# Designing a minibinder for a DUF4265 domain-containing protein

The target was a DUF4265 domain-containing protein from Bacteroidota.

Target sequence: MTNNWEEIKWIFEPDGTLRDIYVENVDIEDWKILIDHLNANHIVKYGPSDDNQIINKIDKNYLIQLLTDVTGKLELKTVAIIIDDIIINTHFFTINEIEFDIEPEEISSVEDYEKVLSFMNEISQVLNKQLILTGENQIQFPLVRIEFSKNLIEALTKKDAEKLWK

Starting binder: MKVSKANLKYVVKEVNKEINFLVLEREDYGDFLRRLIISVDTGEEYFLDVAREGDKIIAKVISEEGNVEEYEFPVR

Predicted structure:
Amino acid sequence: MTNNWEEIKWIFEPDGTLRDIYVENVDIEDWKILIDHLNANHIVKYGPSDDNQIINKIDKNYLIQLLTDVTGKLELKTVAIIIDDIIINTHFFTINEIEFDIEPEEISSVEDYEKVLSFMNEISQVLNKQLILTGENQIQFPLVRIEFSKNLIEALTKKDAEKLWK
Amino acid sequence: MKVSKANLKYVVKEVNKEINFLVLEREDYGDFLRRLIISVDTGEEYFLDVAREGDKIIAKVISEEGNVEEYEFPVR
Repeated sequence: MTNNWEEIKWIFEPDGTLRDIYVENVDIEDWKILIDHLNANHIVKYGPSDDNQIINKIDKNYLIQLLTDVTGKLELKTVAIIIDDIIINTHFFTINEIEFDIEPEEISSVEDYEKVLSFMNEISQVLNKQLILTGENQIQFPLVRIEFSKNLIEALTKKDAEKLWK
Repeated sequence: MKVSKANLKYVVKEVNKEINFLVLEREDYGDFLRRLIISVDTGEEYFLDVAREGDKIIAKVISEEGNVEEYEFPVR
């Protein structure tokens, strides 16, 4: 349980943009581990668009081909990870970075926040790497940090954010 | 024609490599998807409009003066 929902809920206030979750310094083996983990442990939808997704049938071989494709012409796919009413997407854009996104409108309670933290902590454990949550496309400005091996869970409070952006 | 979420995110990320920006707002106009962006380097605001044209995706960066810088991507 996070003790400071009121202090950190600003991170998820709807503003028309997404929130991103990153794992940096990954390679193709990390991606393979992630894909296998998602297939085995989560309710997932996979496909080229929201309208053409199938439940619990991620095409791992295609995604590896997509991640290694140098032509830039292969059809993009999305995996949507379903955690109750929260949808966490990943899109397989590049080998060296795993990126998820979420809609902040779906995170309206401490219970919702705890589900996102639990997911991030789980992936940190599986990959043995730090995860960060940021504003959309803002990898340089982490708002939440999680690293399972270090027992690290940090979230930037509204008060501390205001000090940084004075 | 519709731009998928994955194609849109990809295009926005690629344009961000050329223009170091933050996204301020998102709007869907049916015919195109608009982002209001702000340059980290200059503080200038732009519209980033993304639309599908056949087998291509066209991204337009539009200044307050109405100057347009255009980027082209294959539909993936």

Every structure and every shift in binding described here was computed by a model, not measured.

## The binder's helix and first strand

The first candidate made two changes in the binder's helix, Lys5His and Ala6Phe, and they greatly weakened predicted affinity. His5 gained contacts with target Leu18 and Asp101. Ala6 had rested against target Leu76, whereas Phe6 also reached Ser49, Thr78 and His91. The extra contacts did not explain the loss, although the ring may have been too bulky for the site. The starting design remained the template, the best design so far.

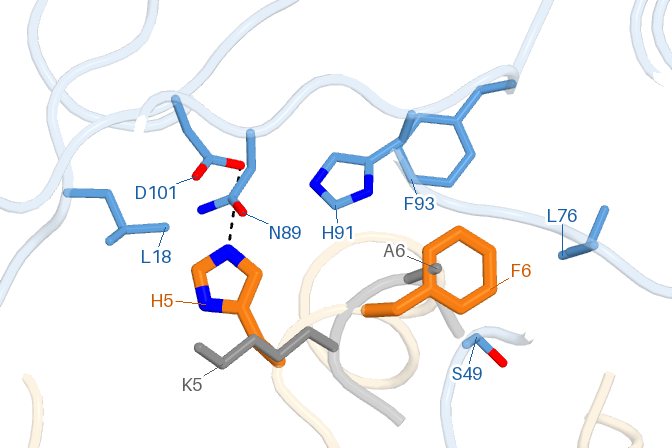
Ala6Phe and Lys5His near target Leu76, His91 and Asp101, with old side chains in gray, new ones in orange and target residues in blue. Only one of the repeated predictions is pictured each time, with dashes for its possible hydrogen bonds; only those that persist from model to model count as bonds in the text.

When Leu24Gln and Arg26Leu were set against the template, predicted binding was nearly indistinguishable. Position 24, in the binder's first strand, only brushed the target either way. Leu26 gave up arginine's salt bridge to target Glu103, its hydrogen bond to the Gly16 backbone and most of its packing, suggesting that these were dispensable. Neither change was kept.

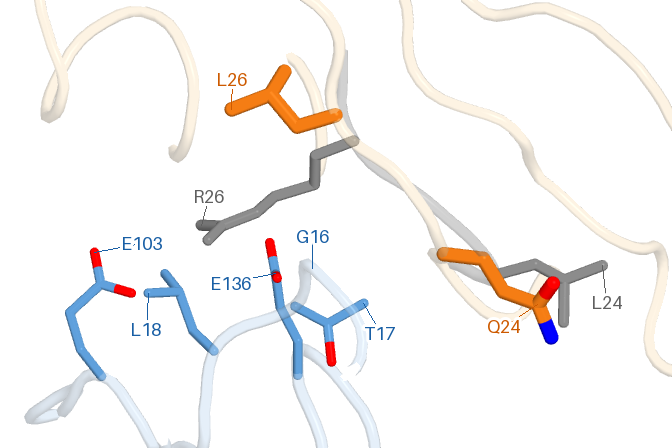
Arg26Leu and Leu24Gln beside target Gly16, Thr17 and Glu103.

## The helix and the chain ends

The Lys9Asn, Arg76Trp form of the binder was predicted to grip far less tightly and could not be placed reliably on the target. In the template, helix residue Lys9 lay against target Leu18 and Phe93 and formed salt bridges with Asp20, Glu99 and Asp101. The binder's terminal Arg76 hydrogen-bonded to the backbone of target Gly72 and Leu74. Either replacement could have been responsible.

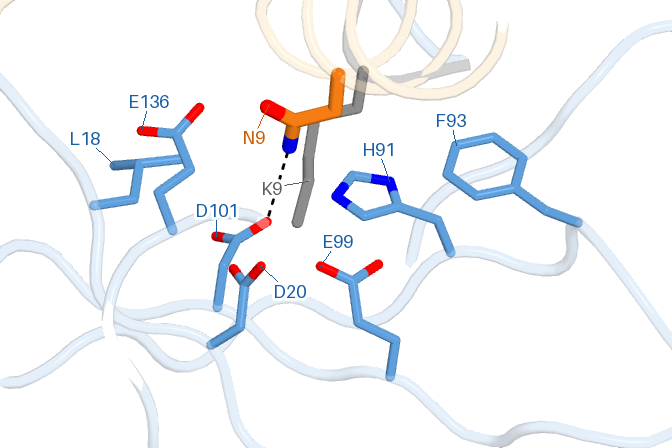
Lys9Asn among target Asp20, Phe93, Glu99 and Asp101.

With Ser4Glu and Arg76Tyr in the sequence, expected affinity was much lower, and the binding geometry was uncertain. Binder Ser4, in the loop before the helix, had only grazed target Pro48. The likelier cause was the loss of Arg76, whose guanidinium group can donate several hydrogen bonds where tyrosine's hydroxyl offers one.

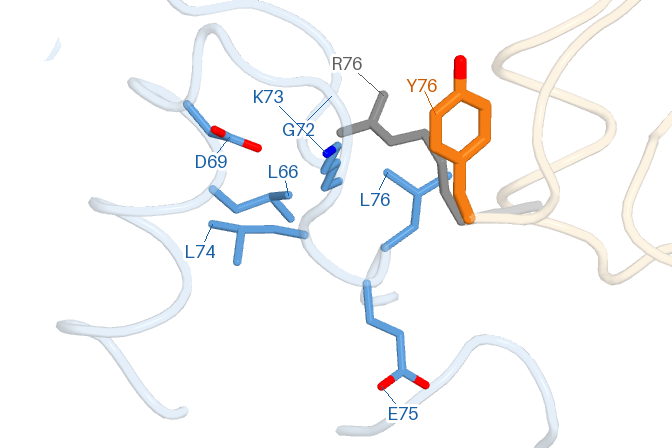
Arg76Tyr beside target Asp69, Gly72, Leu74 and Leu76.

The next candidate, Lys9Phe with Leu22Phe, was classed as affinity-reducing in the predictions. Phe9 still lay against target Leu18 and Phe93 and added His91, but the salt bridges were gone. In the first strand, Phe22 retained the contact with target Gln138 and added Phe141. Aromatic packing apparently could not make up for the positive charge lost among the target's carboxylates.

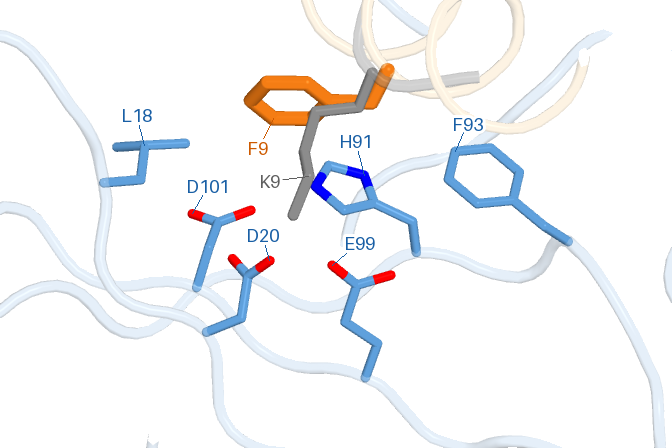
Lys9Phe near target Leu18, His91, Phe93 and Asp101.

Taken together, Lys2Pro, Ser4Lys, Asn7His and Lys9Arg appeared to hurt modelled binding. Arg9 preserved lysine's salt bridges, and Lys4 reached target Asp50. Position 2 had no lasting contact before or after, while His7 and the unchanged Ala6 both lost touch with target Leu76. The cause could not be isolated, but keeping the charge at position 9 did not guarantee an equally good design.

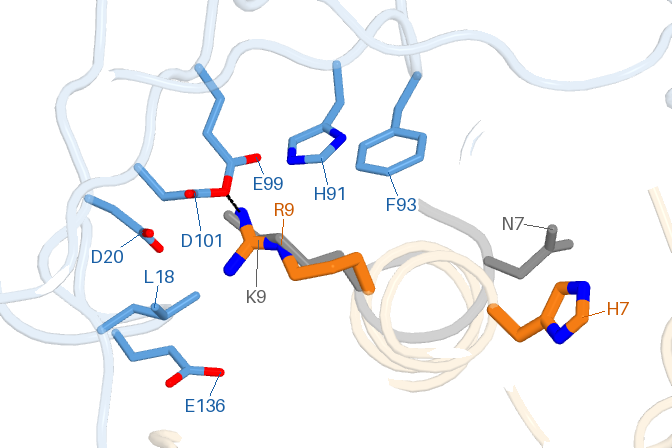
Lys9Arg and Asn7His with target Asp20, Phe93, Glu99 and Asp101.

Ser4Phe and Leu24Trp sharply weakened predicted affinity, leaving no dependable model of the complex. The original binder residues had been peripheral, Ser4 near target Pro48 and Leu24 near Asp15 and Thr17. Such light contacts did not account for the result; perhaps one of the large rings could not be accommodated.

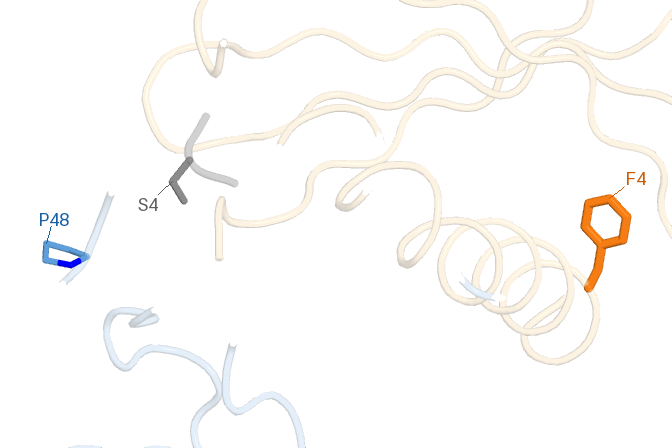
Ser4Phe near target Pro48, with the variant laid onto the template's pose.

Compared with the template, the Lys9Glu, Val23Lys candidate had far inferior computed binding and no trustworthy placement. Glu9 would have brought a negative charge to target Asp20, Glu99 and Asp101, making repulsion a plausible cause. The second change also put a charge in the first strand, where Val23 had rested on target Thr17.

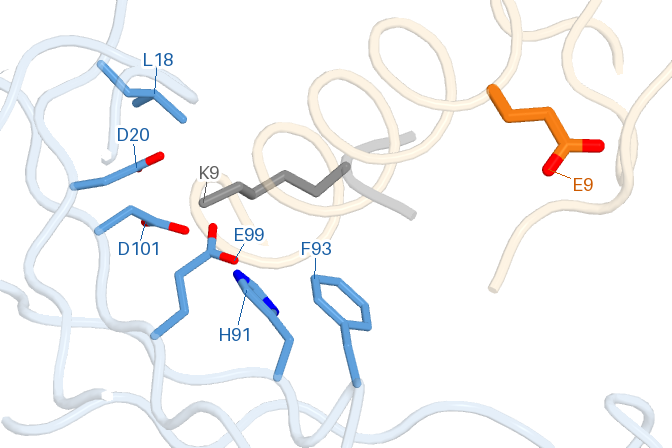
Lys9Glu among target Asp20, Glu99 and Asp101, laid onto the template's pose.

A binder carrying Ser4Trp, Lys9Trp, Leu22Asn and Arg76Lys was predicted to hold the target much more loosely, in no well-defined position. It had lost the charge at position 9, the leucine that lay against target Gln138 and the terminal guanidinium, while gaining bulk at position 4. Whether lysine alone could stand in for Arg76 remained unknown.

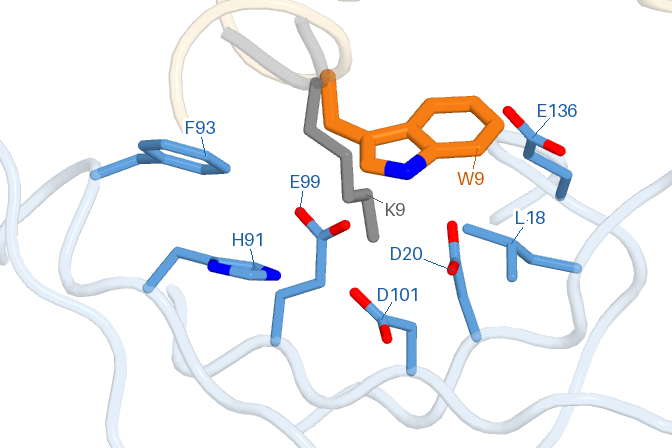
Lys9Trp near target Leu18, Phe93 and Asp101, laid onto the template's pose.

Once Lys2Tyr, Lys13Ile, Arg35Gln and Pro74Glu were introduced, expected affinity fell steeply and the pose became unreliable. Binder Lys13, a helical turn beyond Lys9, had lain on target Phe93 and paired with Glu97 and Glu99. Arg35, in the second strand, had paired with target Glu136, whereas Lys2 and Pro74 had little or no contact. Isoleucine cannot form salt bridges, so Lys13Ile was a reasonable but unproven suspect.

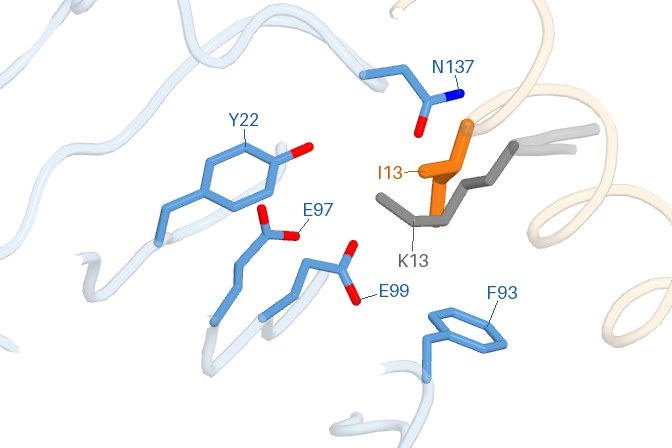
Lys13Ile beside target Phe93, Glu97 and Glu99.

The pairing of Lys9Leu and Arg76Glu was rated strongly affinity-reducing by the model, which found no convincing arrangement of the partners. Leucine offered hydrocarbon for target Leu18 and Phe93 but no charge for the nearby acids. Glutamate could not donate arginine's hydrogen bonds to the target backbone. The starting design was still the template.

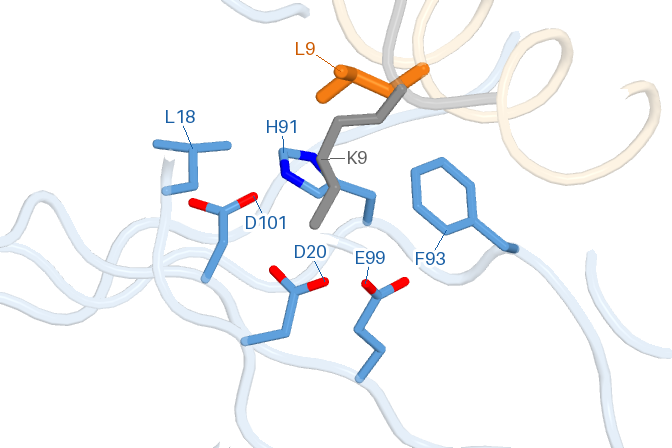
Lys9Leu among target Leu18, Asp20, Phe93 and Glu99.

## The second strand and the loops

Arg35Tyr and Val40Lys together appeared to help predicted binding. Tyr35 gave up the salt bridge to target Glu136 and only skimmed it, while Lys40, in a loop position that had made no stable contact, hydrogen-bonded to target Gln140. Elsewhere, binder Lys5 engaged target Leu18 and Asp101, and binder Asn16 bonded to Asn137. The benefit may therefore have been partly indirect. This candidate became the template.

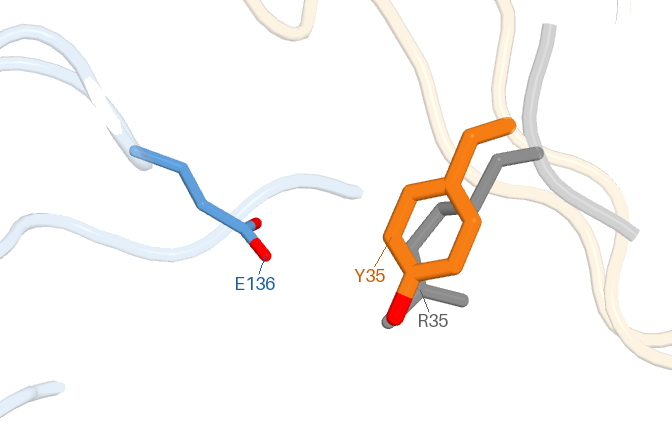
Arg35Tyr beside target Glu136.

Ala6Ser with Arg76Phe greatly weakened predicted affinity. Ser6 exchanged packing on target Leu76 for a hydrogen bond to His91. Phe76 still touched target Leu76 but lost the hydrogen bonds to the target backbone and the salt bridge that Arg76 made with Asp69 in this template. Binder Lys5 also lost its link to Asp101. The terminal site seemed to need more than hydrophobic contact, although Ser6 may have shared the blame.

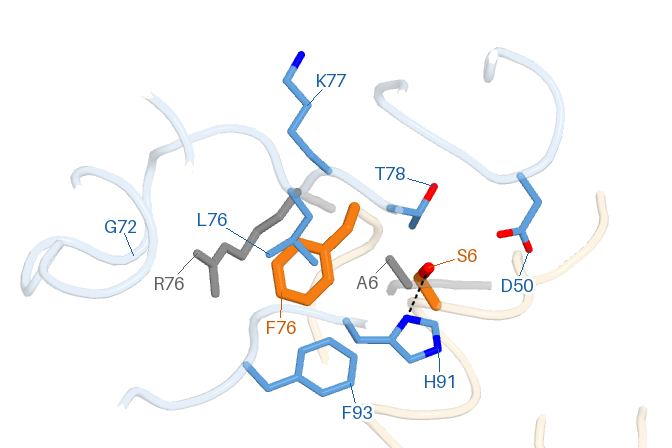
Arg76Phe and Ala6Ser near target Gly72, Leu76 and His91.

## The ends of the helix and the first strand

Set against the template, a candidate with Lys5Arg, Asn16Ser, Glu25Gly and Arg26Lys showed superior computed binding. Arg5 kept the salt bridges to target Asp101 and Glu103 and moved its packing from Leu18 and His91 to Asn89 and His91. Ser16 lost the hydrogen bond to target Asn137, and Lys26 lost the bridge to Glu103 but lay along Gly16 and Thr17. Gly25 removed a negative charge near target Asp15, possibly easing repulsion. No single change could be credited, and all four passed into the new template.

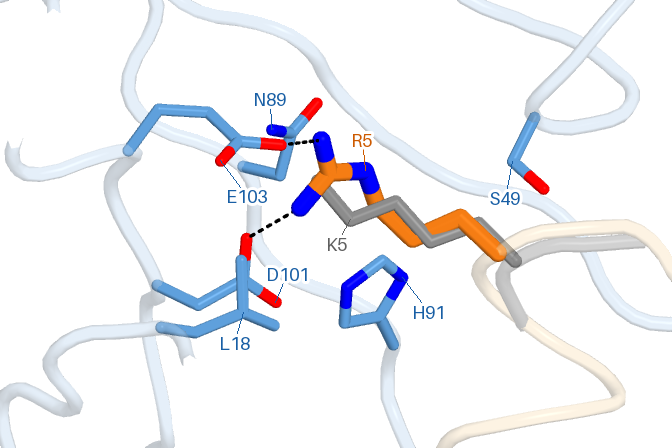
Lys5Arg among target Asn89, His91, Asp101 and Glu103.

The Arg5Gln, Phe21Tyr form was predicted to grip less tightly. Neutral Gln5 managed a hydrogen bond to target Asp101 but lost the salt bridges and the packing on Asn89 and His91. In the first strand, Tyr21 lacked the backbone hydrogen bond that Phe21 had made with target Asn137. The result was consistent with a preference for positive charge at position 5, and the template stayed.

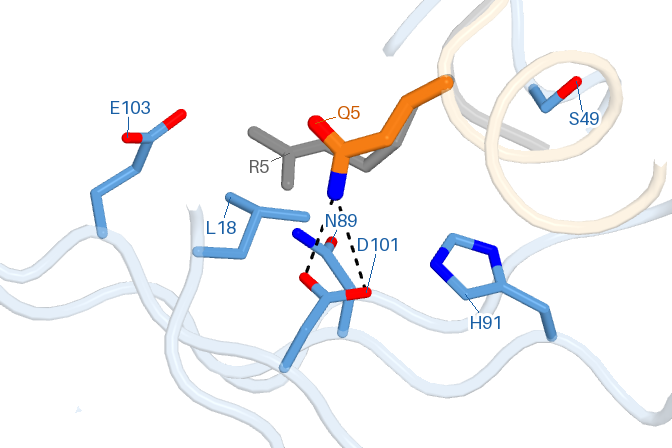
Arg5Gln near target His91, Asp101 and Glu103.

With Ser4Thr, Leu22Val, Lys26Leu and Pro74Leu in place, expected affinity was essentially unchanged. The smaller Val22 still packed against target Gln138 and Phe141, and binder positions 4 and 74 remained marginal. Leu26 loosened the contact with target Gly16 and Thr17, again suggesting that this position needed no charge. These changes were not carried forward.

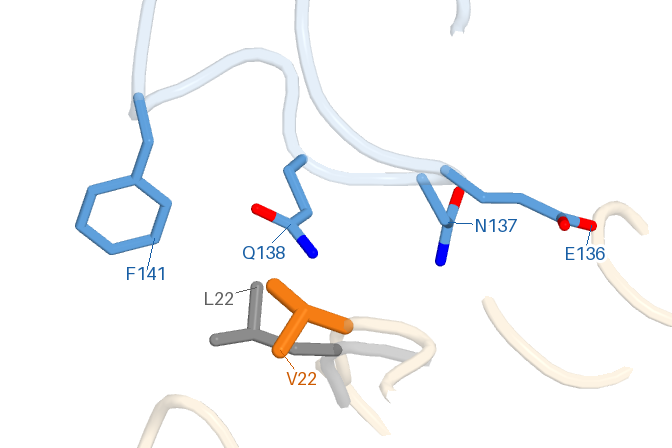
Leu22Val beside target Gln138 and Phe141.

Two first-strand changes, Val23Leu and Gly25Ala, were jointly classed as affinity-enhancing in the predictions. Leu23, like valine, packed against target Glu136 and made a backbone hydrogen bond with Gln138, while Ala25 still only grazed Asp15 and Thr17. Nearby, binder Lys26 gained a backbone pairing with target Asp15 and Ser16 bonded to Asn137, although Phe21 lost its bond there. Replacing flexible glycine may have steadied the strand. This candidate became the template.

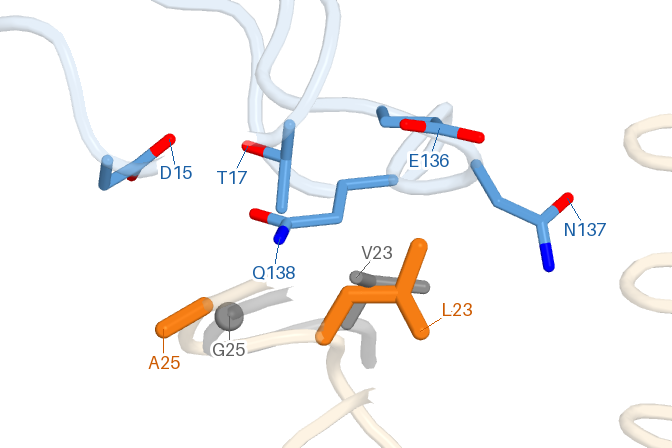
Val23Leu and Gly25Ala near target Asp15, Thr17, Glu136 and Gln138.

The helix changes Ala6Leu and Asn7Gln seemed to hurt modelled binding. Ala6 had fitted against target Leu76 and His91, with a backbone hydrogen bond to Ser49. Leu6 lost that bond while spreading onto Lys77, Thr78 and Phe93, and Gln7 lost its faint contact with Leu76. Binder Arg5 also left His91. As with phenylalanine, the larger side chain may have nudged the helix out of place. The template was retained.

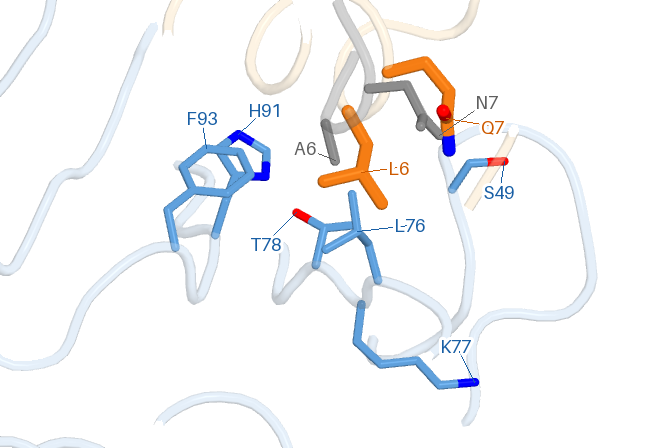
Ala6Leu and Asn7Gln near target Ser49, Leu76, Thr78 and His91.

## The interface as a whole

The best design was the Val23Leu, Gly25Ala candidate, whose predicted binding far exceeded that of the start and whose interface was modelled with confidence. Overall it carried Lys5Arg, Asn16Ser, Val23Leu, Glu25Ala, Arg26Lys, Arg35Tyr and Val40Lys.

Final binder: MKVSRANLKYVVKEVSKEINFLLLAKEDYGDFLRYLIISKDTGEEYFLDVAREGDKIIAKVISEEGNVEEYEFPVR

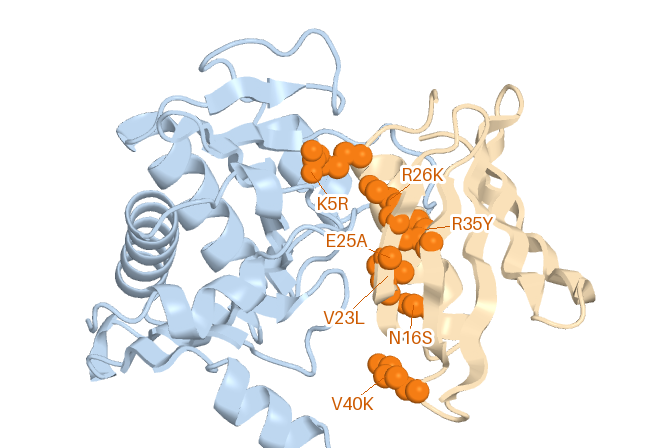
The final complex, with the target in pale blue, the binder in pale orange and side chains that differ from the start as orange spheres.

The predictions favored a helix presenting long, positively charged side chains to an acidic target surface. Binder Arg5 paired with target Asp101 and Glu103, Lys9 with Asp20, Glu99 and Asp101, and Lys13 with Glu97 and Glu99. Their stems, together with Ala6 and Tyr10, covered a patch including target Leu18, Leu76, His91 and Phe93. Position 6 did best as small, nonpolar alanine. At the C-terminus, the predictions favored Arg76, which bonded to target Asp69 and the backbone of Gly72 and Leu74.

In the first strand, they favored aliphatic residues at positions 22 and 23 against target Glu136, Gln138 and Phe141, while position 26 tolerated leucine. Tyr35 and Lys40 were not among the final interface contacts, so their role remained uncertain.

Because changes always came in groups, these preferences were inferences. The predictions argued against removing the helix's positive charges, replacing Lys9 or Arg76, making position 6 bulky or polar, and putting large rings at position 4.